# A minibinder against 7,8-dihydroneopterin aldolase

The target is 7,8-dihydroneopterin aldolase, a bacterial enzyme of folate biosynthesis.

Target sequence: MGIITVSGIKLYAYHGCMQEEAKIGSDYEVDIMIESDLSKAAMSDNLKQTVDYVAVNKIVTEEMAIRSNLLEHVVQRIIAKLTNNHPEIVFMEVSVAKLNPPINGNVNRVVVTEFFEKPLDDLQ

Starting minibinder, 63 residues: GLSKDDVRQRVIQFIRDNQIDLGDARIPIVDNGEKIEVDLSDFESPAHKQRLQDFVDELLAQQ

Co-folded model of the target and the binder:
């Protein structure tokens, strides 16, 4: 088993219910950690035998371009897309951070983190 | 000059203070590495657009 991390994916998006969030938008930072069996790709040097981090970045970019009211919703869409396209993922952590949110107070960021864990029945 | 976050906060405050209705327009604030831009191209109301454009022009002249 091994870990692939795609960190600091910088995006501009329009998630949130407030007018400022939905219309002016915000900077976002997305972090993905994927646990998968990397041994076949390590032996073969074949991109088709690993979770391609270019494809991960593309999925994140596409889903973040689709506006959601809640960060939880866009995180769940990212998880669903990645796990459907990459059944070899055993565990995944997805964090979506809204930077400098337009709320009262000095809040630097709001981060929603969700986890995927492959069901035990599928781990055989 | 002003940071991207400083520009964004001032634009937000101006919109709030003047009760500007953004409608369906998106107004992204972009740092292209050389300057900060406020994109008003999607804004449909001519009167509100001009008020916001004038404020933005004055604000960014401080860079």

The site centres on a short target helix carrying Gln19, Glu20, Lys23 and Ile24. Around it lie the strand residues Tyr12, Ser26 and Asp27 and the loop residues Tyr14, Gly25, Asn100 and Pro102. The binder meets this surface with its first helix, the following loop and the start of its first strand.

All structures and outcomes here are model-based predictions, untested by experiment. Each mutant is made from and compared with the reference, the best design up to that point. Swaps always refer to binder positions.

## The binder's loop and first helix

The binder bearing p.Asp21Leu and p.Arg26His is predicted to underperform the reference. In the starting loop, Asp21 only grazes target Gln19, while Arg26 rests against target Tyr14. The mutant cannot be placed reliably on the target, so its new contacts are unknown. Histidine may be too short and rigid to follow arginine along the tyrosine ring, but the leucine could equally be responsible.

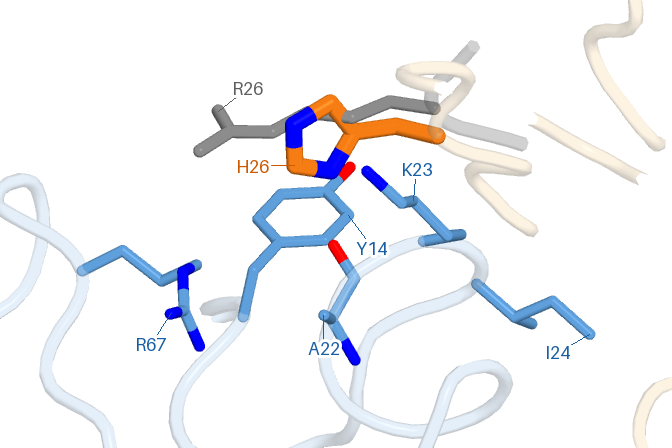
The p.Arg26His swap, overlaid on the reference pose near target Tyr14 and Lys23, with the old side chain gray, the new one orange and target residues blue. Here and below, any dashes link polar atoms that lie close in one sampled model; the description keeps to bonds found in a majority of the models.

In silico, the affinity of the p.Ile12Asn mutant is on par with the reference. Ile12, in the first helix, leans on target Glu20. Asparagine keeps that contact, adds a hydrogen bond to Glu20 and reaches target Ile24, as do binder Arg8 and Ile27. However, hydrogen bonds disappear between binder Asp5 and target Asn100, binder Arg8 and target Ser26, and the binder Leu22 backbone and target Gln19. Gains and losses seem to cancel, and Ile12 stays.

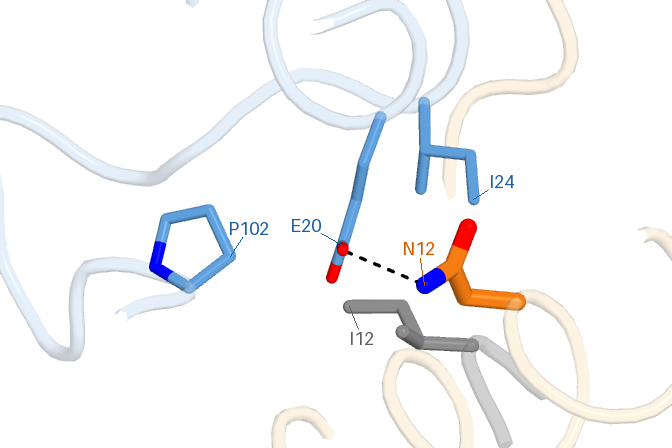
The p.Ile12Asn swap with target Glu20, Ile24 and Pro102.

The mutant combining p.Lys4Ile and p.Arg26Lys is predicted to bind the target less strongly than the reference. Lys4, early in the first helix, forms a salt bridge with target Asp27 that isoleucine cannot make. Lysine at 26 keeps the positive charge but lacks the flat guanidinium group with which arginine can lie against target Tyr14. No dependable binding mode emerges, and the effects of the swaps cannot be separated.

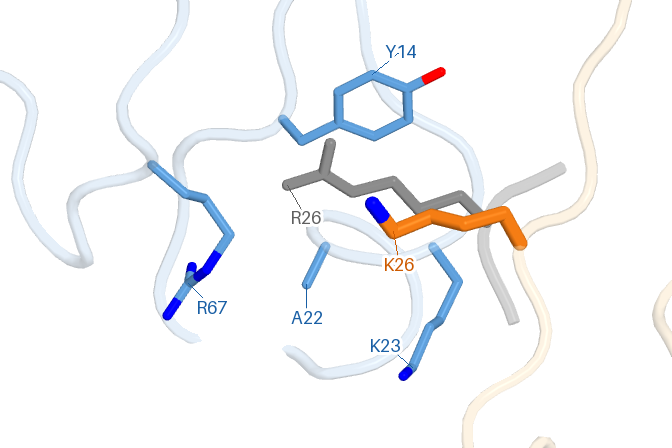
The p.Arg26Lys swap with target Tyr14, Ala22 and Lys23.

## The loop beside target Gln19

Relative to the reference, p.Leu22Glu makes the design a poorer binder in the model. Leu22 nestles against target Gln19 and Lys23, and its backbone hydrogen-bonds to Gln19. With glutamate, the binder's placement becomes uncertain. A nearby lysine might seem to invite an acid, but leucine's contact is nonpolar, and a carboxylate there may lose more by shedding water than it gains from the charge.

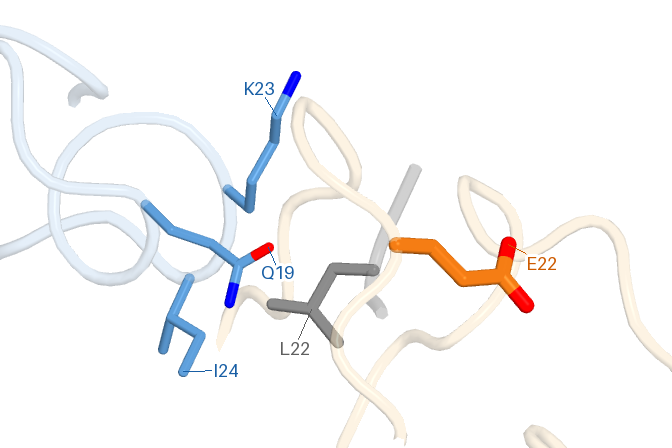
The p.Leu22Glu swap, overlaid on the reference pose, with target Gln19, Lys23 and Ile24.

The p.Ile20Thr mutant probably binds about as strongly as the reference, going by the prediction. Ile20 is a loop residue that just brushes target Gln19, and the smaller, more polar threonine makes no lasting contact. The backbone hydrogen bond from binder Leu22 to Gln19 also goes. Neither contact appears to contribute much, and Ile20 is retained.

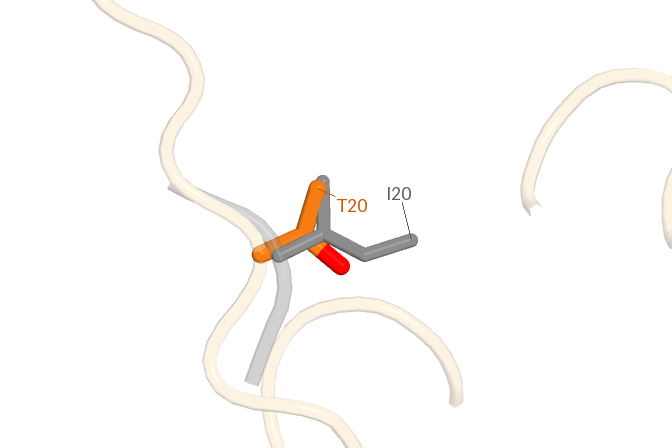
The p.Ile20Thr swap, with no target residue near enough to be drawn.

With p.Leu22Thr, computed affinity holds. Threonine still touches target Lys23 but gives up leucine's packing and backbone hydrogen bond with target Gln19. In the helix, binder Arg8 and Ile12 gain contact with target Ile24, while Arg8 loses its hydrogen bond to target Ser26. Taken with the glutamate result, this suggests that position 22 accepts a smaller neutral residue more readily than a negative charge. The starting design remains the reference.

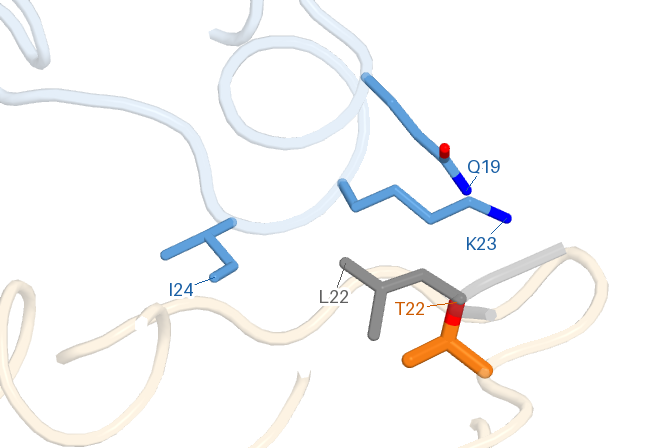
The p.Leu22Thr swap with target Gln19, Lys23 and Ile24.

## Near target Asn100 and Asp27

The binder bearing p.Asp5Gln and p.Arg26Ala outperforms the reference in the prediction and takes its place. In the helix, Asp5 hydrogen-bonds to target Asn100, whereas Gln5 simply lies against it. In the loop, alanine abandons arginine's contact with target Tyr14 and only skims target Lys23. Binder Arg8 gains contact with target Ile24, but the salt bridge from binder Lys4 to target Asp27 and the backbone hydrogen bond from binder Gly23 to target Lys23 are lost.

These contacts do not explain the gain. Removing an acid near target Asp27 could help, as could removing a positive charge near target Lys23, but neither swap is tried alone.

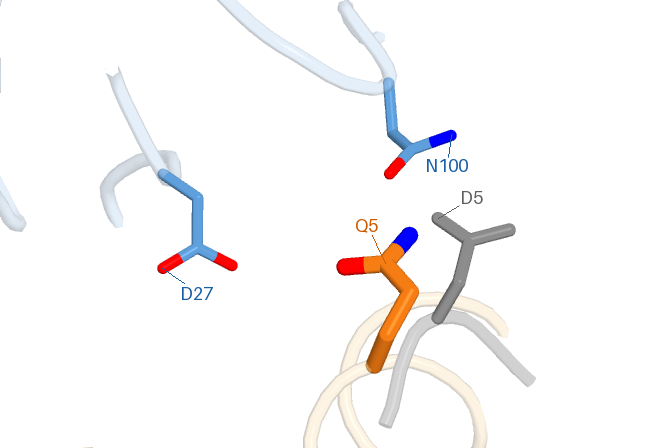
The p.Asp5Gln swap with target Asp27 and Asn100.

In silico, the affinity of the p.Lys4Arg mutant improves over the reference. Lys4 now lies along target Tyr12 without its original salt bridge. Arginine keeps the Tyr12 contact and restores the bridge to target Asp27, probably because its longer reach and broad charged tip let it serve both residues. Binder Arg8 also settles against target Ser26, and binder Leu22 against target Ile24. Arg4 is carried forward.

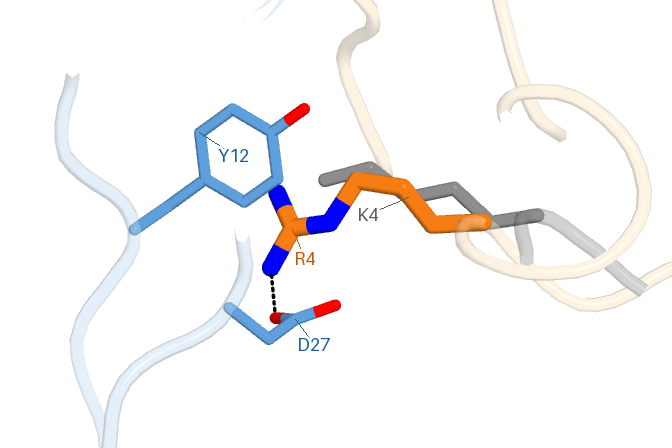
The p.Lys4Arg swap with target Tyr12 and Asp27.

## Around target Lys23 and Gly25

The p.Asp24Glu mutant is expected to bind the target as strongly as the reference. Both acids sit in the loop at the edge of the interface, in glancing contact with target Lys23. The extra methylene produces no salt bridge, and the swap is not adopted at this step.

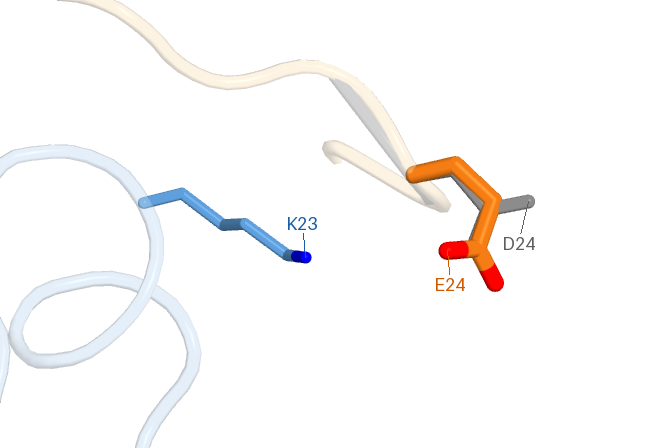
The p.Asp24Glu swap with target Lys23.

Together, p.Arg8Glu and p.Asp24Pro make the design a far poorer predicted binder than the reference. From the first helix, Arg8 hydrogen-bonds to the backbones of target Gly25 and Asn100, and both touches and hydrogen-bonds to target Ser26. Glutamate cannot donate such bonds and brings a negative charge close to target Asp27. Proline replaces an acid that hardly meets target Lys23, though it may distort the loop. The model finds no convincing placement. Losing Arg8 is the likelier cause, but this pair cannot establish that.

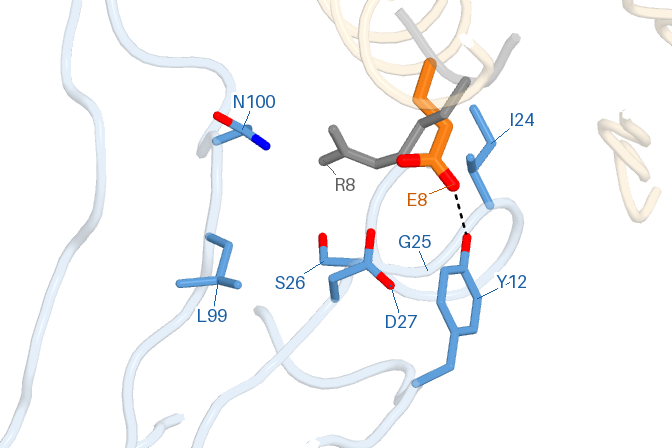
The p.Arg8Glu swap with target Gly25, Ser26, Asp27 and Asn100.

According to the model, the p.Ala25Tyr mutant probably binds more strongly, and it becomes the reference. Alanine and tyrosine alike make only marginal contact with target Lys23, and binder Ile27 loses its contact with target Ile24. The contacts leave the improvement unexplained. The ring may steady the binder's own loop, though that is conjecture.

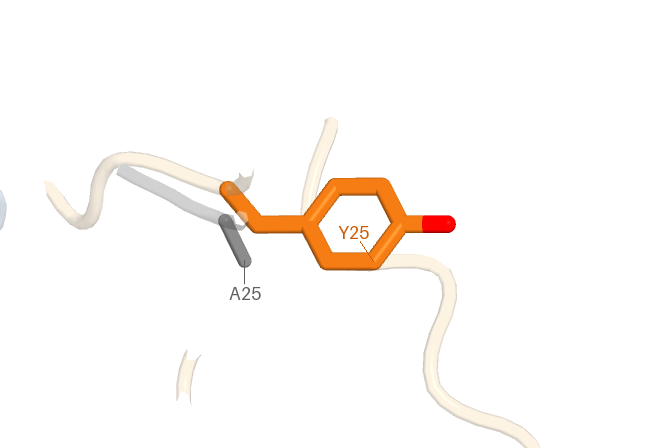
The p.Ala25Tyr swap, shown without target residues because none lies close enough.

When p.Asp24Glu is made next to the new Tyr25, predicted affinity again holds. Like aspartate, glutamate only grazes target Lys23, so the length of this acid seems unimportant with either neighbour. The reference keeps Asp24.

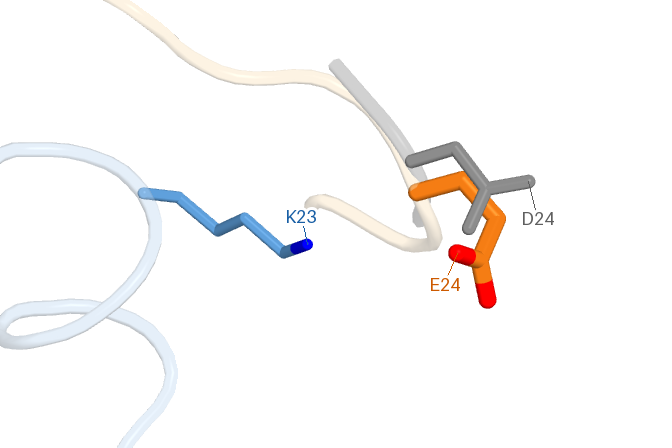
The p.Asp24Glu swap in the Tyr25 background, with target Lys23.

## The charged face of the helix and the loop by target Tyr14

The binder bearing p.Arg8Met and p.Arg16Ile is predicted to underperform the reference by a wide margin. Arg16, further along the helix, forms a salt bridge with target Glu20, rests on target Pro102 and hydrogen-bonds to that proline's backbone. Isoleucine can supply neither polar interaction. Methionine retains much of Arg8's length but none of its side-chain donors for target Gly25, Ser26 and Asn100. The mutant has no trustworthy docked position, and each swap's share of the loss is unknown.

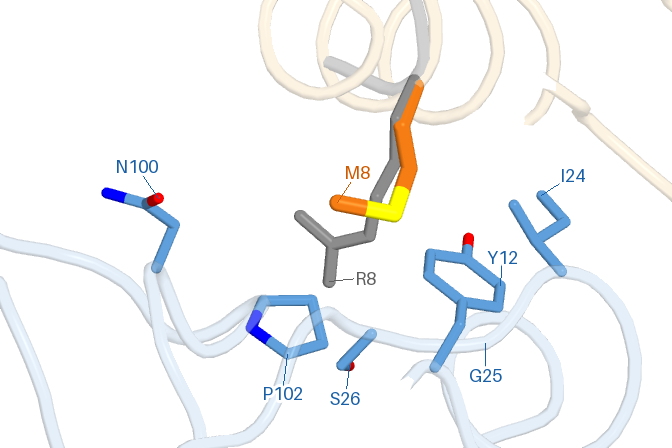
The p.Arg8Met swap, overlaid on the reference pose, with target Gly25, Ser26, Asn100 and Pro102.

In silico, the affinity of the p.Arg8Leu mutant declines steeply relative to the reference. Here the change at position 8 is isolated, and it is enough to leave the binder without a well-defined pose. Leucine presumably leaves the backbone carbonyls of target Gly25 and Asn100, along with target Ser26, without their partner. Glutamate and methionine also lack arginine's donors, so the same explanation fits all three replacements.

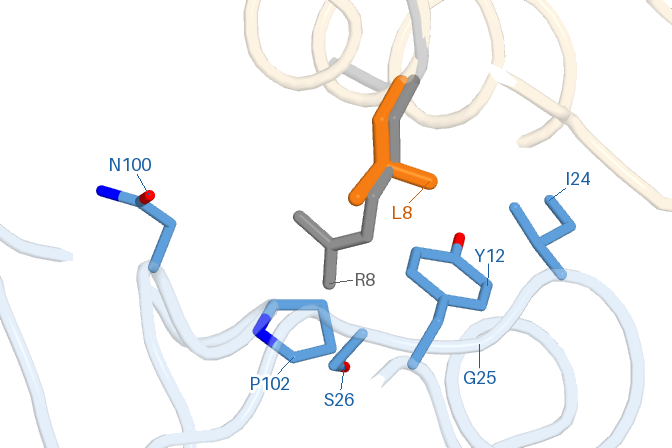
The p.Arg8Leu swap, overlaid on the reference pose, with target Ile24, Gly25, Ser26 and Asn100.

The mutant combining p.Arg4Phe and p.Asp24Tyr is predicted to bind far less strongly than the reference. Phenylalanine could in principle lie against target Tyr12 as Arg4 does, but it cannot pair with target Asp27. Tyrosine replaces a peripheral acid near target Lys23 with a bulky ring. The model cannot settle on a complex. As with isoleucine at position 4, the lost charge is a plausible cause, but an accompanying swap again clouds the reading.

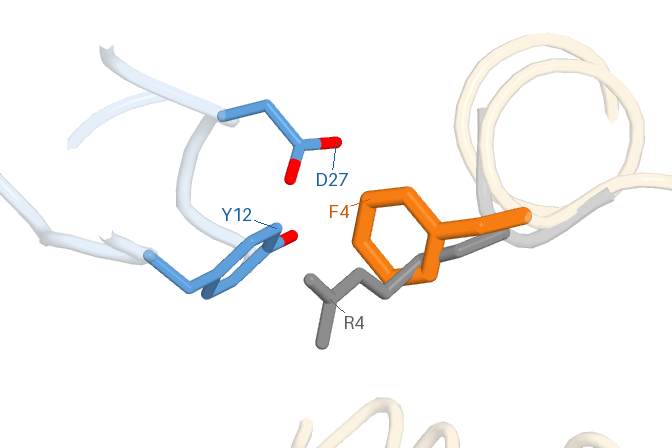
The p.Arg4Phe swap, overlaid on the reference pose, with target Tyr12 and Asp27.

Relative to the reference, p.Asp24Glu with p.Ala26Met gives a better predicted binder, and both swaps are kept. Position 24 still only brushes target Lys23. Where Ala26 scarcely reaches that lysine, methionine fits against both it and target Tyr14. Since p.Asp24Glu alone makes no clear difference to this same reference, methionine probably supplies the gain. Its flexible, uncharged chain seems suited to an aromatic ring and the nonpolar stem of a lysine.

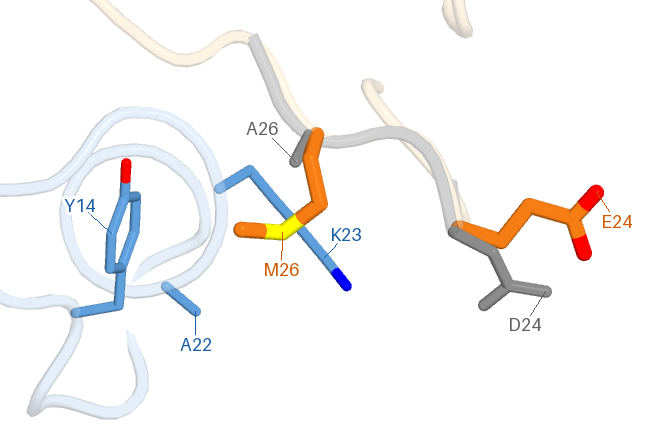
The p.Ala26Met and p.Asp24Glu swaps with target Tyr14, Ala22 and Lys23.

## The resulting interface

The last mutant is the best design overall, with a confidently modelled interface and far better predicted binding than the start. It carries p.Lys4Arg, p.Asp5Gln, p.Asp24Glu, p.Ala25Tyr and p.Arg26Met.

Final sequence: GLSRQDVRQRVIQFIRDNQIDLGEYMIPIVDNGEKIEVDLSDFESPAHKQRLQDFVDELLAQQ

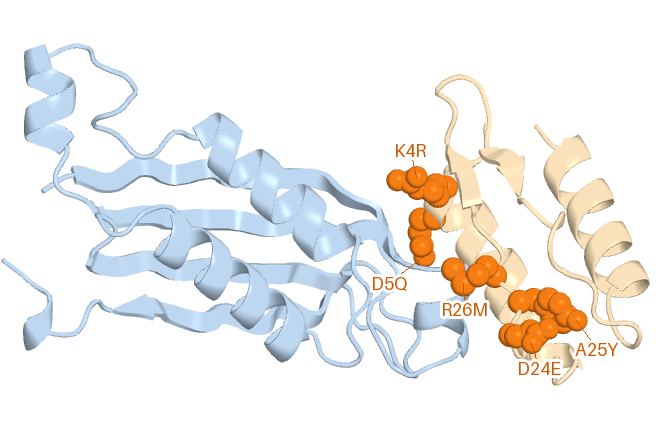
The whole final complex, with the target pale blue, the binder pale orange and side chains that differ from the start as orange spheres.

## What this target wants from a binder

The predictions favor a helix presenting arginines to the target's acids and backbone carbonyls. The clearest requirement is binder Arg8, which donates hydrogen bonds to target Gly25, Ser26 and Asn100. At position 4, arginine is preferred to lysine for spanning target Tyr12 and Asp27. Arg16 links target Glu20 and Pro102, although its contribution is never isolated. Between them, Gln5 rests on target Asn100, and position 12 accepts isoleucine or asparagine against target Glu20.

In the loop, the predictions favor neutral side chains around target Lys23: leucine or threonine at 22, and methionine at 26 to reach target Tyr14. Binder Ile27 adds a backbone-to-backbone hydrogen bond with Lys23, and binder Ile29 covers target Ile24. Tyrosine is preferred to alanine at 25 for reasons that remain unclear, and either acid serves at 24.

The predictions argue most firmly against replacing Arg8 and against glutamate at 22. On the weaker evidence of paired swaps, they also discourage nonpolar residues at 4 and 16, histidine or lysine at 26, leucine at 21, and proline or tyrosine at 24.